# Fitting a minibinder to a Pseudomonas toxin

How do we get helices to cover a patch of hydrophobic side chains while satisfying the polar groups scattered around it? That is the problem posed by our target, the toxin component of a Pseudomonas toxin-antitoxin system, where leucine and isoleucine lie among hydroxyls, charges and exposed backbone.

Here is the target sequence: MQLPELTQRAQAGEVRELNLLSIEGGFYVLEVLTQNGRTRLTGRDGHFYRLGSAAQARRLLADLPALPCFLIQHSAYDEMVGMAPRSAEPLKIPLNYRNAS

And here is our starting binder, of 83 residues: MSERERRRRERFLEELERNTQMVVERYLKRNPREFKRELRDLLRDPERATKEAARRVIEKYFGKENKPGINLTLALVDLFLDQ

The predicted pose of the binder on its target:
């Protein structure tokens, strides 16, 4: 899904939440949850649209209607640190991307 | 800095602290109160509040190997600094 379609479907009420997924290299990808399932934001080349920061993501999404949005960390990297290994649940942190200031 | 700007900055800092608490609870084993205080003190001072300075504070408490804790906390700081 590219940004123009995301914008159109969000305005039509078809987007239930947006999730900024942390990936390797300190980058993020945007997951879009619709009534038909999960998809990811892509560029015109069909590759995942990679975001270098959460601030970049907020600026990208600034013109969308207010939607539930989260910064997501999956526990797939628990072997990298001595963290409590029992949590399989992703960490979901609310992210405010609307220009509220 | 005007009083209005100071109050706005405090509101954003409170939001940052609430969200950081979720990261602290999952990824920080020691000295969460000291971390939150030191990070708050840094970010309250616009002259000291840089992403590089925040990274140093975060790494001091989380340890450089704690990539999830560091990356999530830096994302929240990045959003605060972008306000």
């Amino acid at each position: 899904m590219q940004l123009p379609e995301l914008t159109q479907r969000a305005q039509a009420g078809e987007v239930r939440e947006l999730n900024l997924l942390s990936i390797e290299g300190g980058f993020y990808v945007l997951e879009v949850l619709t009534q038909n399932g999960r998809t990811r934001l892509t560029g015109r080349d069909g590759h995942f649209y990679r975001l270098g920061s959460a601030a970049q993501a907020r600026r990208l999404l600034a013109d969308l209607p207010a939607l539930p949005c989260f910064l997501i960390q999956h526990s797939a990297y628990d072997e990298m640190v001595g963290m409590a290994p029992r949590s399989a649940e992703p960490l979901k942190i609310p992210l405010n991307y609307r220009n509220a200031s | 800095m005007s009083e209005r700007e100071r109050r706005r900055r405090e509101r954003f800092l409170e939001e940052l602290e609430r969200n950081t608490q979720m990261v602290v609870e999952r990824y920080l084993k020691r000295n969460p109160r000291e971390f939150k205080r030191e990070l708050r003190d840094l970010l309250r001072d616009p002259e000291r509040a840089t992403k590089e300075a925040a990274r140093r504070v975060i790494e001091k408490y989380f340890g450089k190997e704690n990539k999830p804790g560091i990356n999530l906390t830096l994302a929240l700081v990045d959003l605060f600094l972008d306000q």

Every structure and binding outcome here is a computational prediction, not a measured result. The binder meets the target with its first and fourth helices. Changes are always in the binder, and each mutant is built on the running best and compared with it.

## Asn71 to Arg

We begin in helix 4 with Asn71 to Arg, and the modelled interaction gets stronger. Asparagine only grazes target Tyr28. Arginine lies against target Ser22 and Gly26, hydrogen bonding to Ser22 and the backbone of Ile23 and Phe27. Its length and multiple donors probably suit these polar groups. We carry it forward.

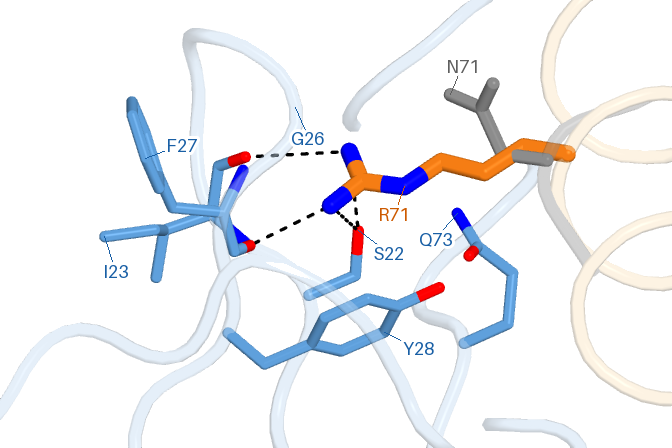
Asn71 to Arg, with the old side chain gray, the new one orange, and target residues including Ser22, Ile23 and Phe27 blue. Only one of the repeated predictions is pictured each time, with dashes for its possible hydrogen bonds; the description keeps to bonds found in a majority of the models.

## Arg8 to Glu and Leu79 to Ile

Pairing Arg8 to Glu in helix 1 with Leu79 to Ile in helix 4 is expected to reduce affinity. Neither residue at position 8 has a lasting target contact. Leu79 touches target Ala54, Arg58 and Leu95, and its backbone hydrogen bonds to Arg58; isoleucine keeps only Ala54. Lost packing is a plausible cause, though the changes are not separated.

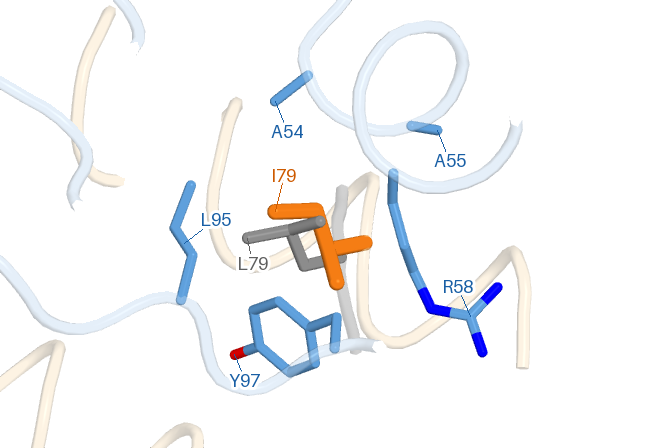
Leu79 to Ile beside target Ala54, Arg58 and Leu95.

## Arg26 to Met

With Arg26 to Met in helix 1, the modelled interaction gets much weaker. Arginine rests against target Leu91. Methionine might seem a good partner for leucine, but the mutant cannot be placed reliably, so we have no new contacts to explain the loss.

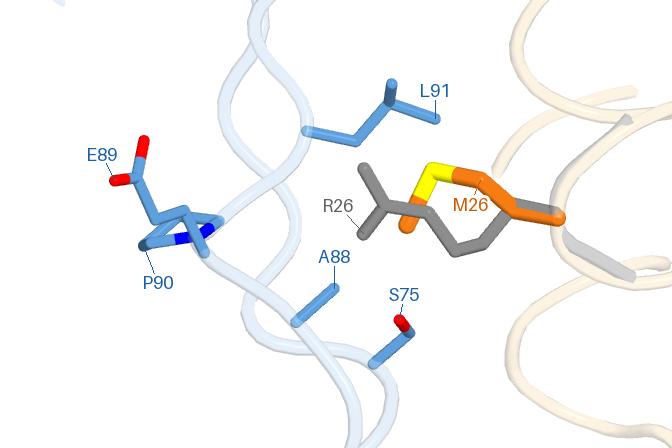
Arg26 to Met, overlaid on the earlier pose, near target Glu89 and Leu91.

## Glu15 to Ser

Glu15 to Ser, also in helix 1, is far inferior by the score. Glutamate only brushes target Asn96, and serine finds no regular partner. Elsewhere, binder Arg71 stops packing against target Ser22, while binder Asp82 meets target Arg58. These small differences do not explain so large a drop.

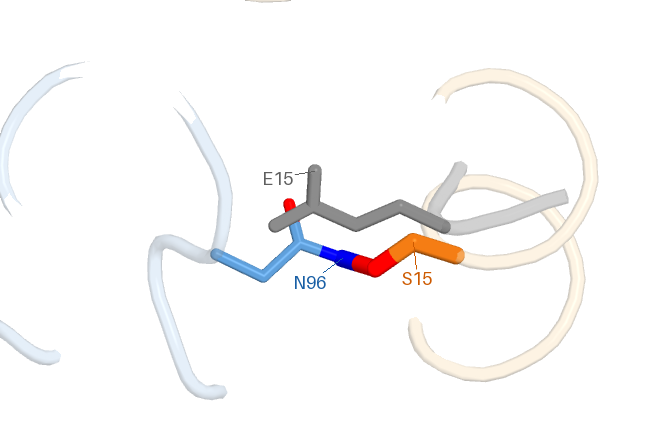
Glu15 to Ser beside target Asn96.

## Arg8 to Asn and Arg71 to Trp

Combining Arg8 to Asn with Arg71 to Trp is expected to reduce affinity sharply. Position 8 still has no steady partner. Tryptophan loses arginine's hydrogen bonds and merely skims target Ser22, Ile23, Glu24 and Tyr28, suggesting that bulk cannot replace flexible hydrogen bond donors.

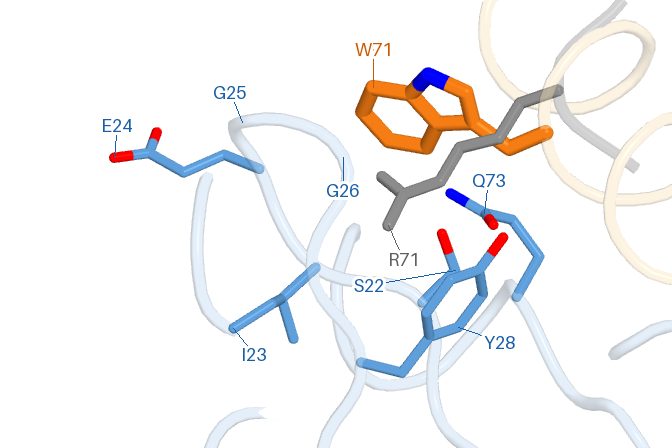
Arg71 to Trp near target Ser22, Ile23, Glu24 and Tyr28.

## Glu15 to Gln and Arg71 to Asn

Now we take Glu15 to Gln with Arg71 to Asn, and the modelled interaction gets weaker. Glutamine brushes target Asn96 just as glutamate does. Asparagine gives up arginine's hydrogen bonds and scarcely reaches target Ser22 and Tyr28. That loss may be responsible, but removing the charge at position 15 could also matter.

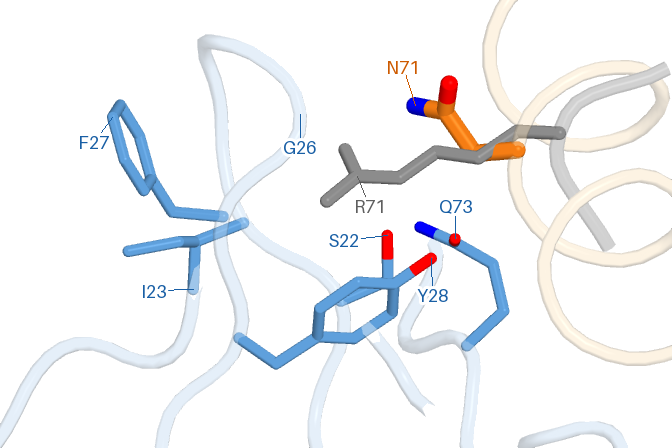
Arg71 to Asn near target Ser22, Phe27 and Tyr28.

## Pro68 to Asp

Changing Pro68 to Asp in helix 4 gives a mutant far inferior by the score. Both residues sit against target Gln73, and aspartate even adds a hydrogen bond to it. Perhaps that bond cannot repay the cost of partly burying a charge near target Glu79.

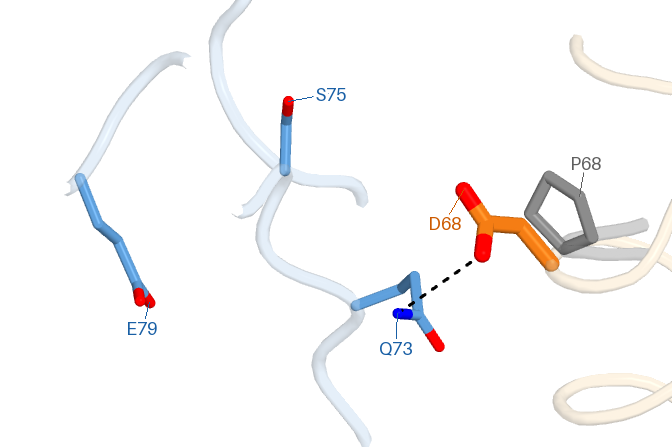
Pro68 to Asp beside target Gln73, Ser75 and Glu79.

## Pro68 to Ile and Leu79 to Ile

Together, Pro68 to Ile and Leu79 to Ile are expected to enhance affinity. Ile68 keeps target Gln73 and adds Ala76 and Glu79. Ile79 retains target Ala54 and Leu95 and trades Arg58 for Tyr97. The binder shifts, bringing its Ala75 against target Tyr28 and Leu71, while its Arg71 and Asp78 each lose a hydrogen bond to the target backbone.

Broader nonpolar packing probably outweighs those losses. Remember that Ile79 packs less well in the mutant with Glu8, so its fit seems to depend on context, and we cannot credit either change alone. Both join Arg71 in the running best.

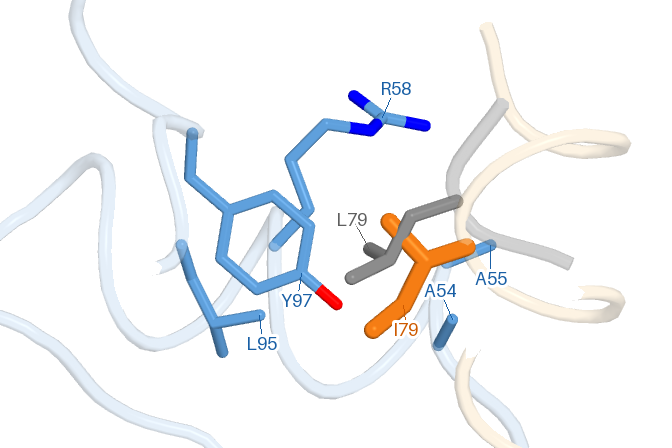
Leu79 to Ile among target Ala54, Arg58, Leu95 and Tyr97.

## Ile68 to Val and Arg71 to Asn

With Ile68 to Val and Arg71 to Asn, the modelled interaction gets weaker. Valine holds target Gln73 but loses Ala76 and Glu79. Asn71 makes a backbone hydrogen bond with target Ser22 but lacks arginine's packing against Ser22 and Ile23. Shorter reach at either position could be the reason.

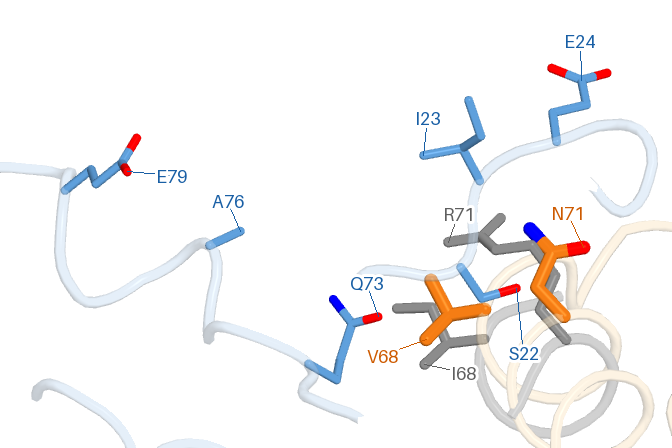
Arg71 to Asn and Ile68 to Val, with target Ser22, Ile23, Gln73, Ala76 and Glu79.

## Glu14 to Arg and Asp78 to Glu

Glu14 to Arg in helix 1, plus Asp78 to Glu in helix 4, is inferior by the score. Position 14 has no persistent contact either way. Asp78 nestles against target Ala54 and hydrogen bonds to its backbone and to target Tyr28. Glutamate loses all of this, only grazing target Ser53 and Ala55, and the binder shifts.

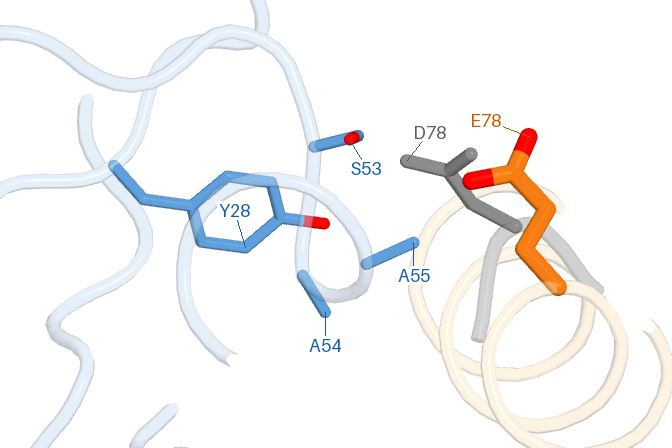
Asp78 to Glu near target Tyr28, Ser53, Ala54 and Ala55.

## Asn19 to Ser and Asp78 to Glu

Asn19 to Ser in helix 1, alongside Asp78 to Glu, is expected to reduce affinity. Asparagine leans on target Ile93, whereas the shorter serine hardly reaches Ile93 or Pro94. Glu78 again lacks aspartate's hydrogen bonds, so both changes may contribute.

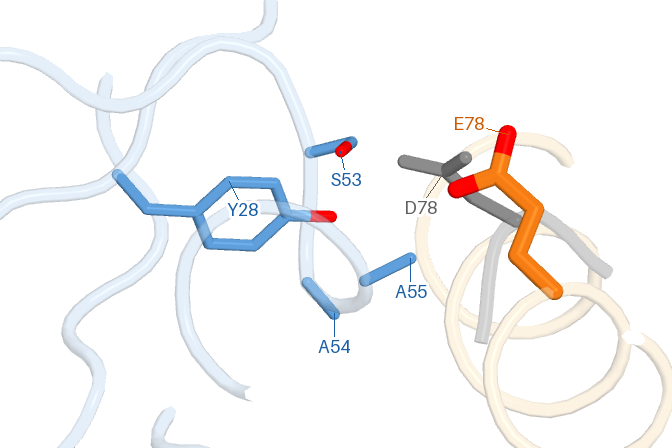
Asp78 to Glu beside target Tyr28 and Ala54.

## Asp78 to Glu

What about Asp78 to Glu alone? The modelled interaction gets weaker. The bonds to target Tyr28 and Ala54 disappear, and binder Ala75 loses its contact with that tyrosine. Since the charge is unchanged, we can infer a geometric problem: an extra methylene puts the carboxylate out of position.

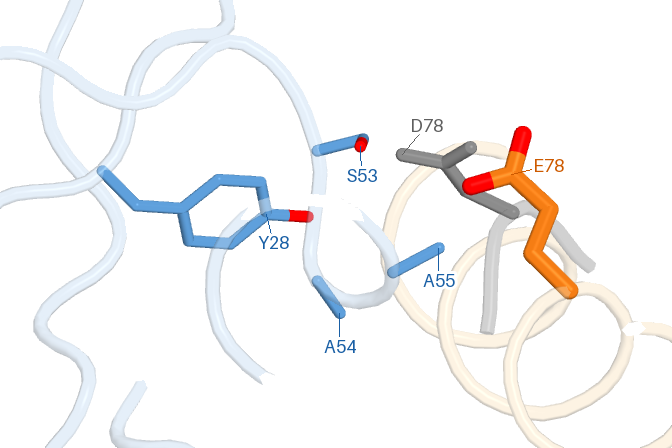
Asp78 to Glu, with target Tyr28 and Ser53 through Ala55.

## Asn19 to Ser and Met22 to Ile

Asn19 to Ser with Met22 to Ile, a turn apart on helix 1, is far inferior by the score. Serine again loosens the contact with target Ile93, while isoleucine keeps methionine's contact there and adds target Leu91. Farther away, binder Asp78 loses its bond to target Tyr28, though binder Arg71 gains hydrogen bonds. This mixed picture does not readily explain the size of the loss.

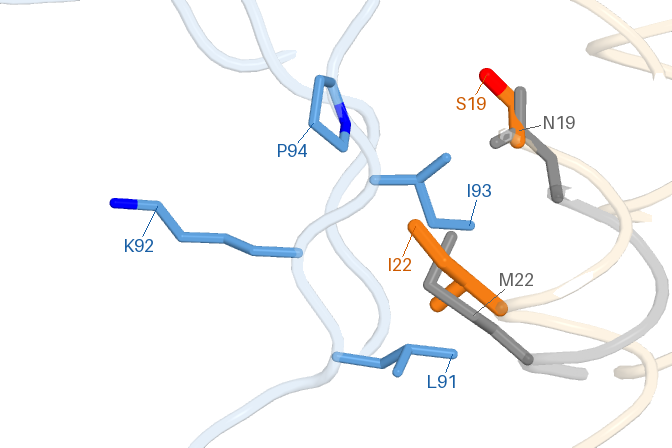
Met22 to Ile and Asn19 to Ser along target Leu91 through Pro94.

## Ile79 to Ala

Ile79 to Ala is expected to reduce affinity greatly. Alanine keeps target Tyr97 but loses Ala54 and Leu95. The binder moves, and its Ala75 comes away from target Tyr28 and Leu71. A methyl group is apparently too small to seat this end of the helix.

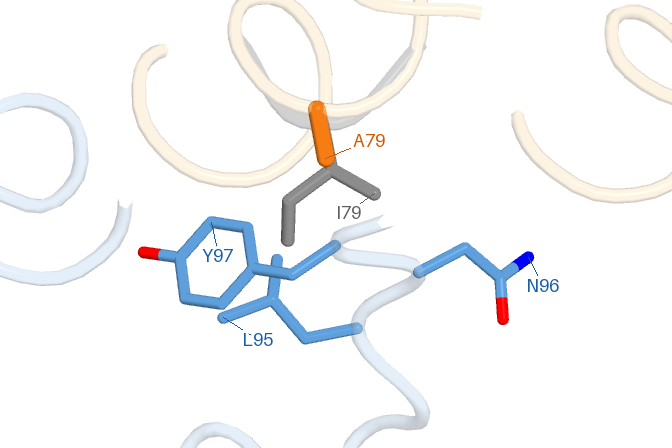
Ile79 to Ala near target Leu95 and Tyr97, with the old binder overlaid on the new pose.

## Leu72 to His

When we change Leu72 to His in helix 4, the modelled interaction gets much weaker. Leucine lies against target Leu71 and Gln73. The mutant has no trustworthy placement, so we can only suspect that a polar ring fits this largely nonpolar contact poorly.

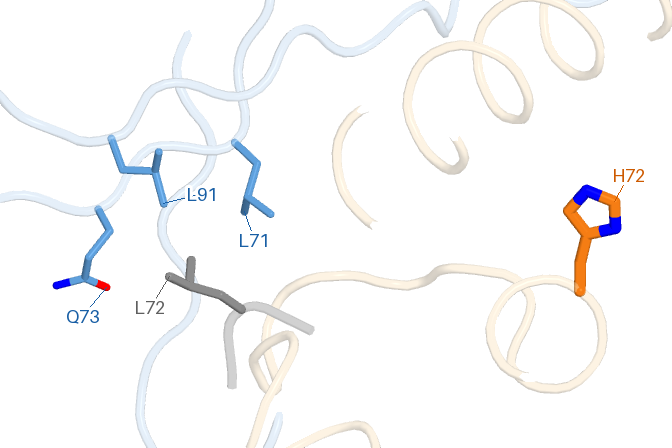
Leu72 to His, overlaid on the earlier pose, near target Leu71, Gln73 and Leu91.

## Ile79 to Thr

Ile79 to Thr is, by the score, far inferior. Like alanine, threonine keeps target Tyr97 and loses Ala54 and Leu95. It shares isoleucine's branching but is smaller and carries a hydroxyl, which suggests that this position needs nonpolar volume.

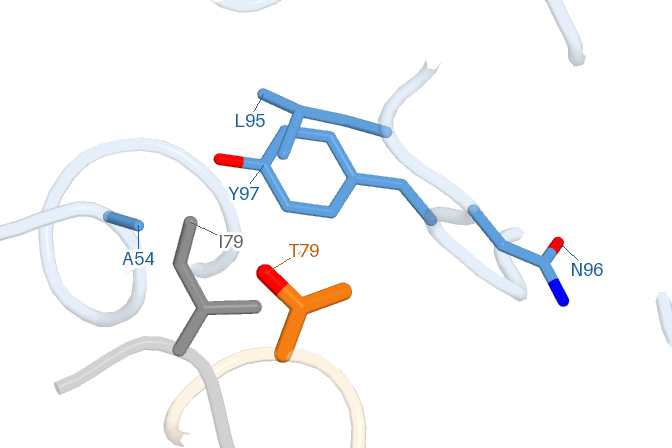
Ile79 to Thr among target Ala54, Leu95 and Tyr97.

## Glu15 to Ser and Asn19 to Ser

Making both Glu15 to Ser and Asn19 to Ser is expected to reduce affinity. Position 15 loses its faint contact with target Asn96, and position 19 only grazes Ile93 on the target. Binder Met22 and Tyr27 pick up target Pro94 and Leu91, respectively, apparently without making up the difference.

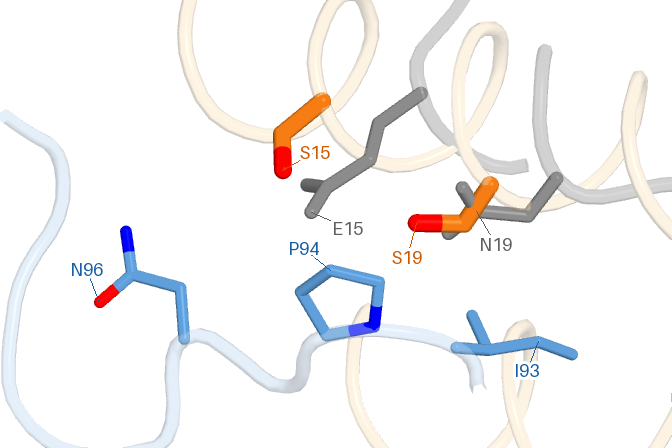
Asn19 to Ser and Glu15 to Ser near target Ile93, Pro94 and Asn96.

## What this target wants

The best design overall carries Pro68 to Ile, Asn71 to Arg and Leu79 to Ile. It is far superior to the start by the score, and its interface is confidently predicted.

Its sequence is: MSERERRRRERFLEELERNTQMVVERYLKRNPREFKRELRDLLRDPERATKEAARRVIEKYFGKENKIGIRLTLALVDIFLDQ

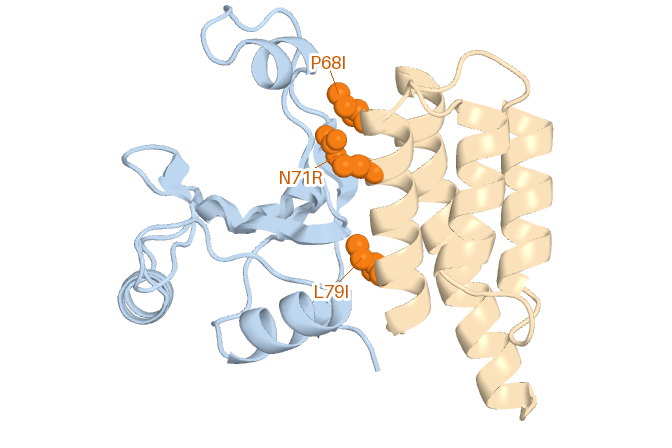
The final complex, with the target pale blue, the binder pale orange and side chains that differ from the start as orange spheres.

The predictions favor an interface carried mainly by helix 4, with sizeable aliphatic side chains: Ile68 against target Gln73, Ala76 and Glu79, Leu72 against target Leu71, and Ile79, in company with Ile68, against target Ala54, Leu95 and Tyr97. They also favor polar groups of matching reach: a long Arg71 for target Ser22 and Ile23, and a short Asp78 for target Tyr28 and Ala54. Binder Ala75 and Leu76 add packing, and binder Asp82 forms a salt bridge with target Arg58, though these positions go untested.

On helix 1, the predictions favor keeping Asn19 and Met22 against target Ile93, although neither is changed alone. They also favor Arg26, which bonds to the backbone of target Glu89, and Glu15, despite its sparse contacts. They argue against aspartate at binder position 68, histidine at 72, asparagine or tryptophan at 71, a longer acid at 78, and small or polar residues at 79.